The target was a YHS domain-containing protein from Burkholderiaceae: MARNQRDTPPLKDGEYWATCKERSPMAAILNGHGAVFPQSRMTVRDGWAYFMRDGKEVWRCNARYAAFNFTIQDA

The starting binder was an antibody Fv, numbered here sequentially along each chain: VH: EVQLVESGGGVVQPGGSLRLSCAVSGFSVSSYQMHWVRQAPGKGLDWVSLIHRSGSIIYYADSVKGRFTISRDSSKNSLYLQMNSLRTEDTALYYCAKVLNDGRRTGGIILDIWGQGTMVTVSS VL: DIQMTQSPSSLSASVGDRVTITCRASQSINNNLNWYQQKPGKAPKLLIYVIDELASGVPSRFSGSGSGTDFTLTISSLQPEDFATYYCQQRGEFSVTFGPGTKVDIK

This is the structural model for those sequences.
């Protein structure tokens, strides 16, 4: 169960899969996560999360936001 | 300077129509997702409608669906709400608001800039 | 859709008091819960977004917390300029929902 954003442990630098919590592409677009939907690779480096598709960055955000708002698995 | 200014409110009988405008300064109306939110006198905030920055994705609260139409005009840098078949329960101060568009740091529907509102009164 | 409640509906407090306002969602959705402050006769102002991030210019006496269905706004030491109504806000899949508001008056 997720706690608030400040209580979420920071993601270590590394490689992950990030899956959107939205159930449709339209919900993801409205929530600003459309480029990631339904999932992407995610590189965490120095407090930033870089969302990657086909080796190119499609989105980025603060790593705390990513940990809190996406379903994260080790790559 | 970022500013939103609503206009077009007034007094109208049930069944009537009004068109609200939101004049946008400091950014392009087409660069951000825009919302209408209303507040009946002495009551809370009640979401009305959104238009995504693409212009093609639009949603309405169930209470206004089929009666209200959100639109925008980039050449006039304005957001609009066409209100038809007005009811007494539509009486409210109508705000336009902008979603925070920090695509590098956060997502979500976060309404960071609001106008001062325009009053719509629907009464017999 | 998501129904939101807030507790208390109103309160009176003295300057310097710690004030706690609760927002509850009818189901657990996501963590994009936002708080707005509205002073009498003024437009709402973004206060806190994504549960605990302070909006620009918001004093550090404001804080947010919570998860799942229960969320809290705290004012650690109430100031005269903090009397206002506070609204929480979430979204449904294609809609936006505000809580009913909590009015904070100075005792």

The site centred on a target helix bearing Met26, Ala27, Ile29, Leu30 and Asn31. Heavy CDR-H2 and light CDR-L3 covered its nonpolar residues, while both chains hydrogen-bonded to its asparagine. Heavy CDR-H3 reached the target's strand residues Trp48 and Trp59, and the light chain lay against the target's Gln5, Tyr65 and Phe68. All structures and effects on binding described here came from computation, not experiment.

With heavy Thr106His + light Glu93Asp, the binder was predicted to bind less readily. The threonine had rested on target Tyr65, while the glutamate had formed a salt bridge with target Arg23 and a hydrogen bond to Ser24. A shorter acid may have fallen short of these partners, but no reliable pose emerged, and neither swap could be blamed alone. The starting binder remained the template, the best design so far and the basis for the next.

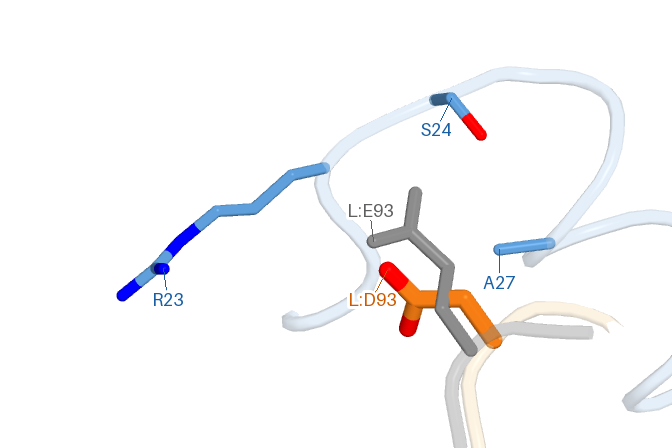
Light Glu93Asp is shown with the old side chain gray, the new one orange, and target Arg23, Ser24 and Ala27 blue. The close-ups each come from a single predicted structure, whose polar contacts are dashed; the description keeps to bonds found in a majority of the models.

The next design, heavy Arg105His + light Asn31Gln, was modelled as a far looser binder than the template. The arginine had lain against target Trp48, and the asparagine had touched target Phe68 and bonded to its backbone. Both swaps altered reach, which might have spoiled either fit, although the new contacts could not be placed with confidence.

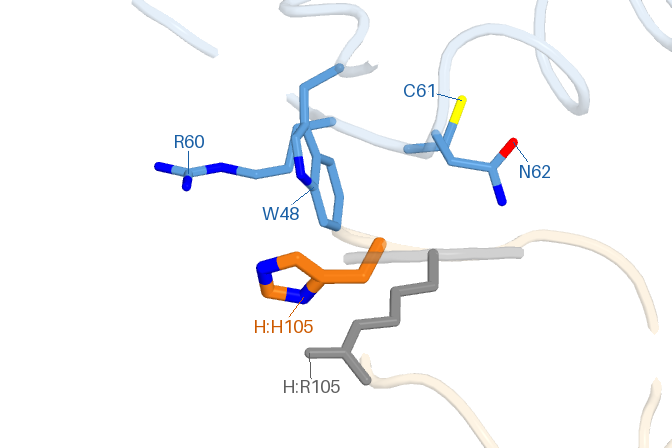
Heavy Arg105His is shown with target Trp48, Arg60, Cys61 and Asn62.

Heavy Gly108Ser alone gave what was expected to be a far poorer binder. The glycine had made a backbone-to-backbone hydrogen bond with target Asn31, and the variant had no dependable pose. Glycine allows close approaches and backbone angles that other residues resist, so even serine may have been too large.

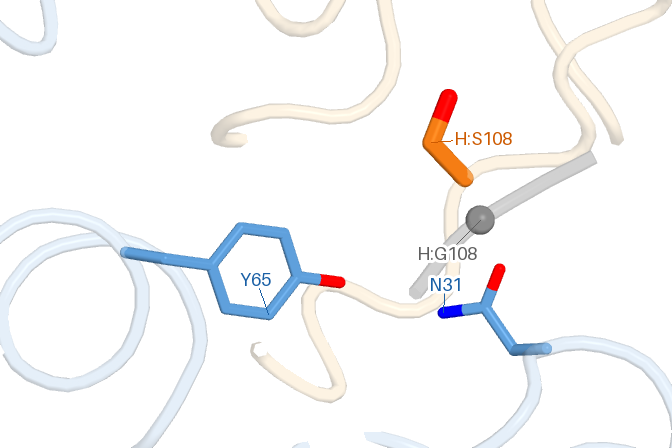
Heavy Gly108Ser is laid onto the template's pose beside target Asn31 and Tyr65.

Introducing heavy Gly107Ser + light Asn31Thr sharply lowered predicted binding. This glycine's backbone had bonded to target Tyr65, and the asparagine had held target Phe68. A stiffer loop or a lost hydrogen bond could have been responsible, but the new geometry remained uncertain.

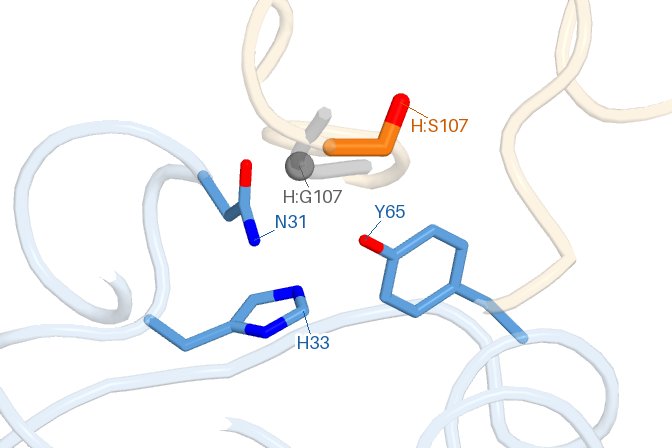
Heavy Gly107Ser is shown with target Asn31, His33 and Tyr65.

Carrying heavy Thr106Val + light Asn32Ile, the binder was computed to bind more readily, and it became the template. The valine gave up threonine's contact with target Tyr65, while the isoleucine replaced a hydrogen bond to target Asn31 with packing. Elsewhere, heavy Ile109 gained packing and a backbone bond with target Leu30, and light Asn30 bonded to target Asn31, although heavy Gly103 lost its bond to target Trp59. The pair seemed to have reseated the binder on the central helix.

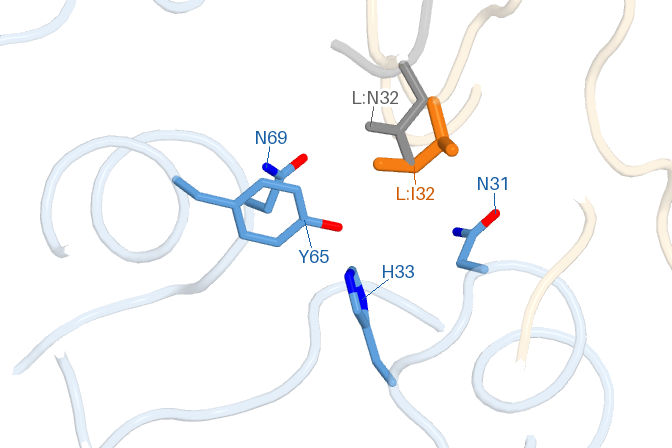
Light Asn32Ile is shown with target Asn31, His33, Tyr65 and Asn69.

Light Asn30Glu was evaluated next, yielded a tighter predicted binder, and was kept. Glutamate preserved the hydrogen bond to target Asn31 and added packing against target Lys21. Its greater reach and attraction to the lysine plausibly outweighed the like charge of nearby target Glu22.

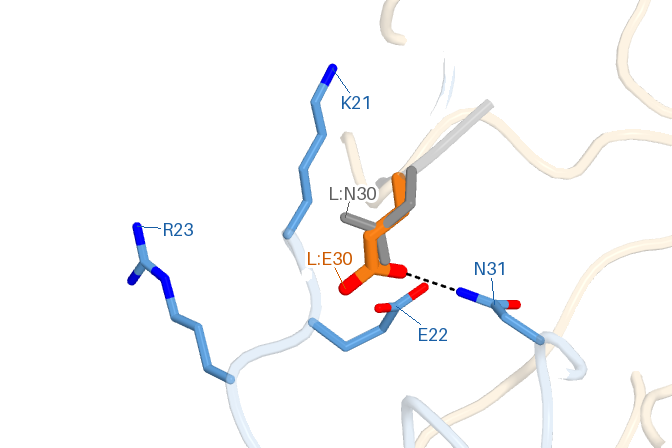
Light Asn30Glu is shown with target Lys21, Glu22, Arg23 and Asn31.

Heavy Arg104Gln + Arg105Gln made for a better binder in the prediction, and both entered the template. Heavy residue 104 went from grazing target Arg60 to lying against target Trp48 and Asn62, with a hydrogen bond to the latter. Heavy residue 105 moved from target Val58 to Trp59. Neutral amides may have suited this surface by offering hydrogen bonds without bringing positive charge near the target's arginine.

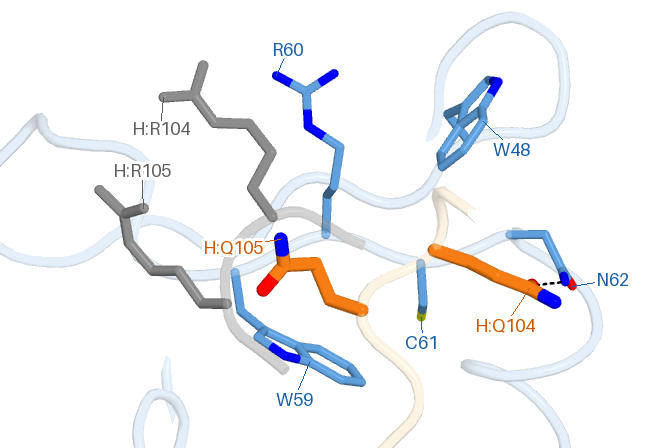
Heavy Arg104Gln + Arg105Gln is shown with target Trp48, Trp59, Arg60, Cys61 and Asn62, the old binder laid onto the new pose.

Introducing heavy Ile109Val + light Gly92Gln greatly reduced computed binding. Valine lost the isoleucine's packing and backbone bond with target Leu30, while the glutamine merely brushed target Arg23, much as the glycine had brushed Leu30. Heavy Gln104 also lost its bond to target Asn62, suggesting a loosened CDR-H3.

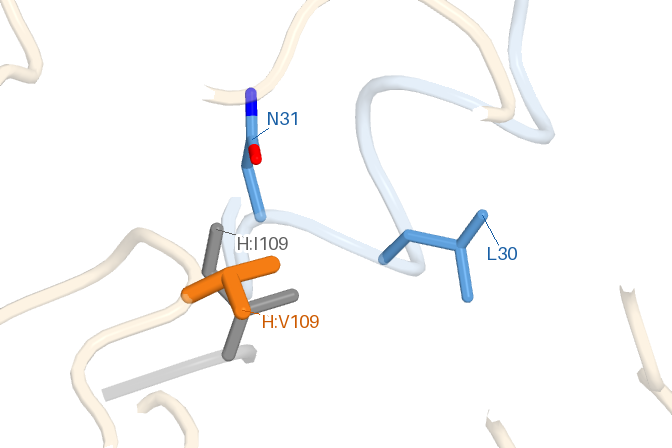
Heavy Ile109Val is shown with target Leu30 and Asn31.

With heavy His52Met + Ile109Val, the binder was expected to bind less readily. Methionine settled against target Ile29 and Leu30, where histidine had hardly reached, and valine still touched Leu30. However, the backbone bond from heavy residue 109 was again missing, as was the bond from heavy Gln104 to target Asn62. The added nonpolar contact apparently did not compensate.

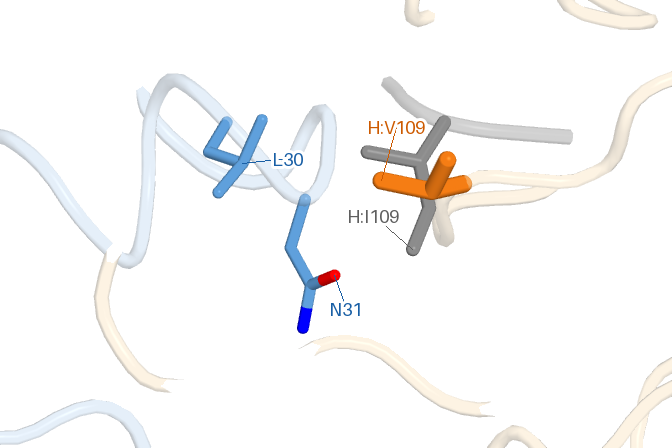
Heavy Ile109Val appears beside target Leu30 and Asn31.

The design bearing light Arg91Gly was modelled as a much looser binder than the template. Arginine had stretched across target Ala27, Leu30 and Asn31, and without it no trustworthy pose was found. Its long side chain had probably served as a packing surface for the helix.

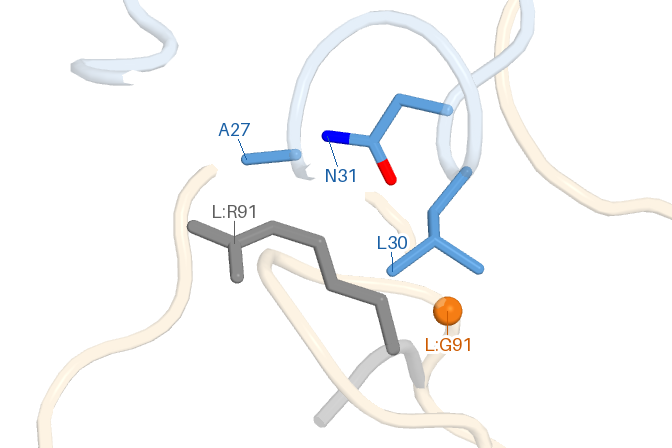
Light Arg91Gly is laid onto the template's pose beside target Ala27, Leu30 and Asn31.

Heavy Gly108Ser + light Glu30Asp gave a far poorer predicted binder. Serine, like the glycine, only skimmed the target around Asn31, so its contacts explained little. Aspartate kept the bond to target Asn31 but lost packing on target Lys21 and Glu22 while staying near the latter's charge. Since the serine had already been costly alone, the aspartate's share was unclear.

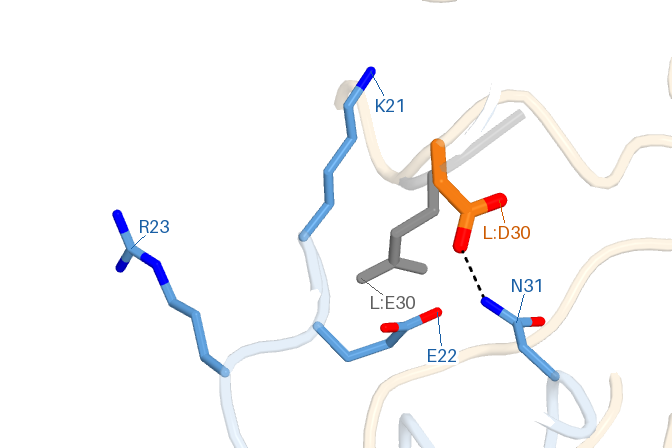
Light Glu30Asp is shown with target Lys21, Glu22, Arg23 and Asn31.

Introducing light Ile29Asp raised predicted binding, and this design became the template. Isoleucine had made no lasting contact, whereas aspartate lay against target Lys21 and formed a backbone hydrogen bond with it. Light Glu30 gave up its packing there, but light Ser28, Glu30 and Asn31 all gained bonds to target Arg3. The more acidic loop may have rearranged to suit these basic residues.

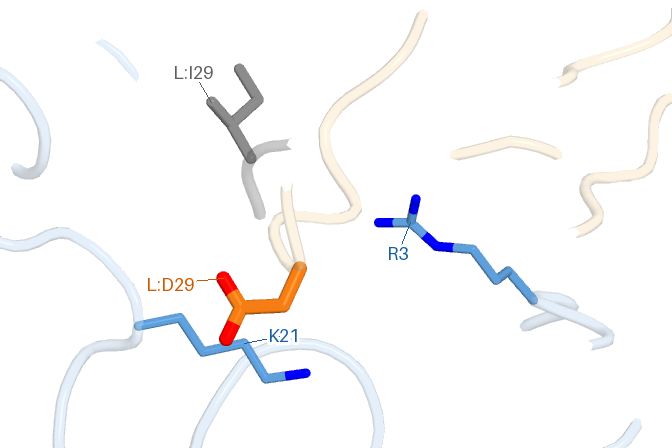
Light Ile29Asp is shown with target Arg3 and Lys21, the old binder laid onto the new pose.

Given heavy Gln104Val, the binder was computed to bind far less readily. Glutamine had touched target Trp48 and bonded to Asn62, but the short, branched valine only grazed target Trp59 and Arg60. Heavy Ile109 also lost its hold on target Leu30, suggesting that the glutamine had helped position the whole loop.

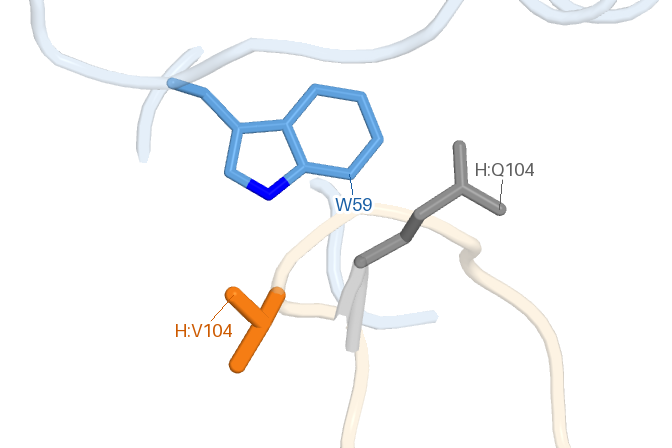
Heavy Gln104Val is shown with target Trp59, the old binder laid onto the new pose.

When light Asn31Trp + Asp52Glu was evaluated, the result was a far looser modelled binder. Tryptophan touched target Lys21 and Phe68 but forfeited asparagine's hydrogen bonds to target Arg3 and the Phe68 backbone. Glutamate retained the salt bridge to target Arg6 but lost aspartate's bonds to the backbone of target Gln5 and Arg6. Either larger residue may have disrupted a fit that depended on short polar side chains.

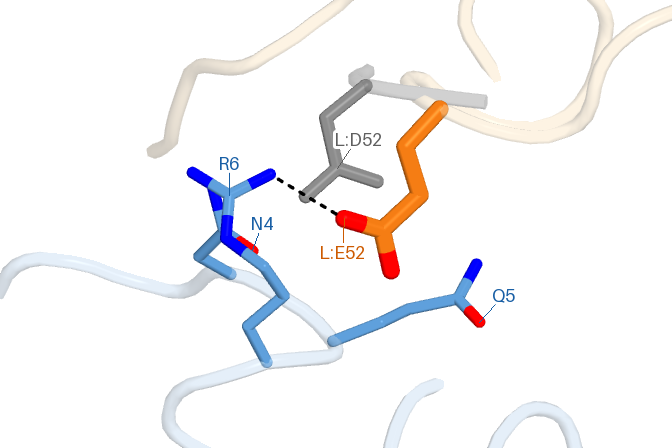
Light Asp52Glu is shown with target Asn4, Gln5 and Arg6.

Heavy Tyr59Ile left a binder expected to be poorer than the template. Isoleucine met target Met26 and Leu30 as tyrosine had, so local contacts did not explain the decline. Farther away, light Ile32 lost target His33 and Tyr65, hinting that the aromatic ring had influenced how the Fv sat.

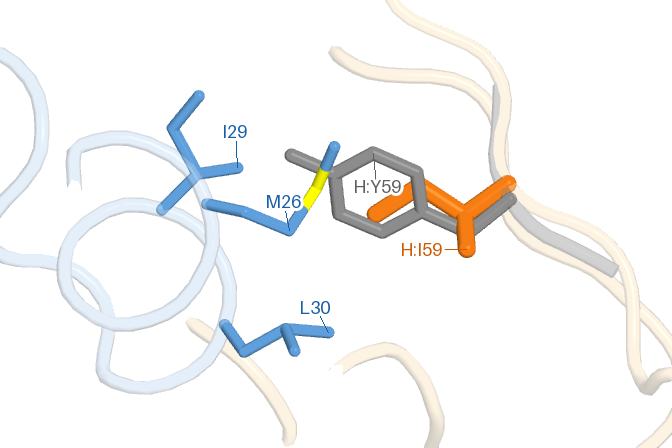
Heavy Tyr59Ile is shown with target Met26, Ile29 and Leu30.

The best design combined heavy Arg104Gln + Arg105Gln + Thr106Val with light Ile29Asp + Asn30Glu + Asn32Ile. It had a confidently modelled interface and was predicted to bind far better than the starting binder.

Its sequence was: VH: EVQLVESGGGVVQPGGSLRLSCAVSGFSVSSYQMHWVRQAPGKGLDWVSLIHRSGSIIYYADSVKGRFTISRDSSKNSLYLQMNSLRTEDTALYYCAKVLNDGQQVGGIILDIWGQGTMVTVSS VL: DIQMTQSPSSLSASVGDRVTITCRASQSDENILNWYQQKPGKAPKLLIYVIDELASGVPSRFSGSGSGTDFTLTISSLQPEDFATYYCQQRGEFSVTFGPGTKVDIK

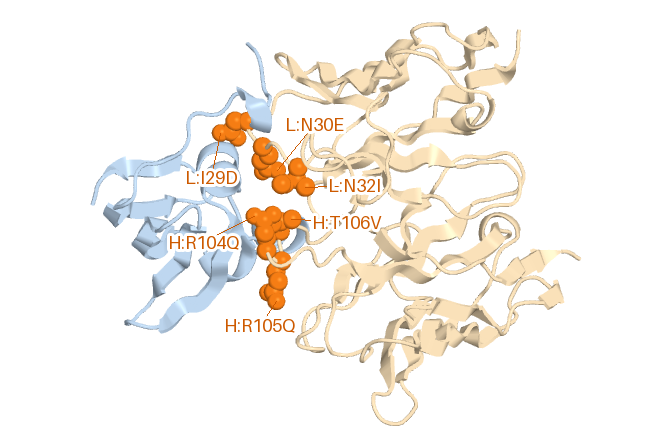
The final complex is shown with the target pale blue, the binder pale orange and the side chains that differ from the start as orange spheres.

The predictions favored a binder that covered the target's Met26 to Asn31 helix with substantial side chains: an aromatic ring at heavy 59, a long arginine at light 91, and isoleucines at heavy 109 and light 32, although the isoleucines were tested only in paired swaps. Around this core they favored polar groups of suitable reach. These were glutamine at heavy 104 for target Trp48 and Asn62, acids at light 29 and 30 near target Arg3 and Lys21, and probably the short light Asn31 and Asp52 for the target's backbone. They disfavored serine in place of glycine at heavy 108 and perhaps 107, removal of the light 91 side chain, and designs that gained nonpolar contact while losing the hydrogen bonds of heavy 104 and 109.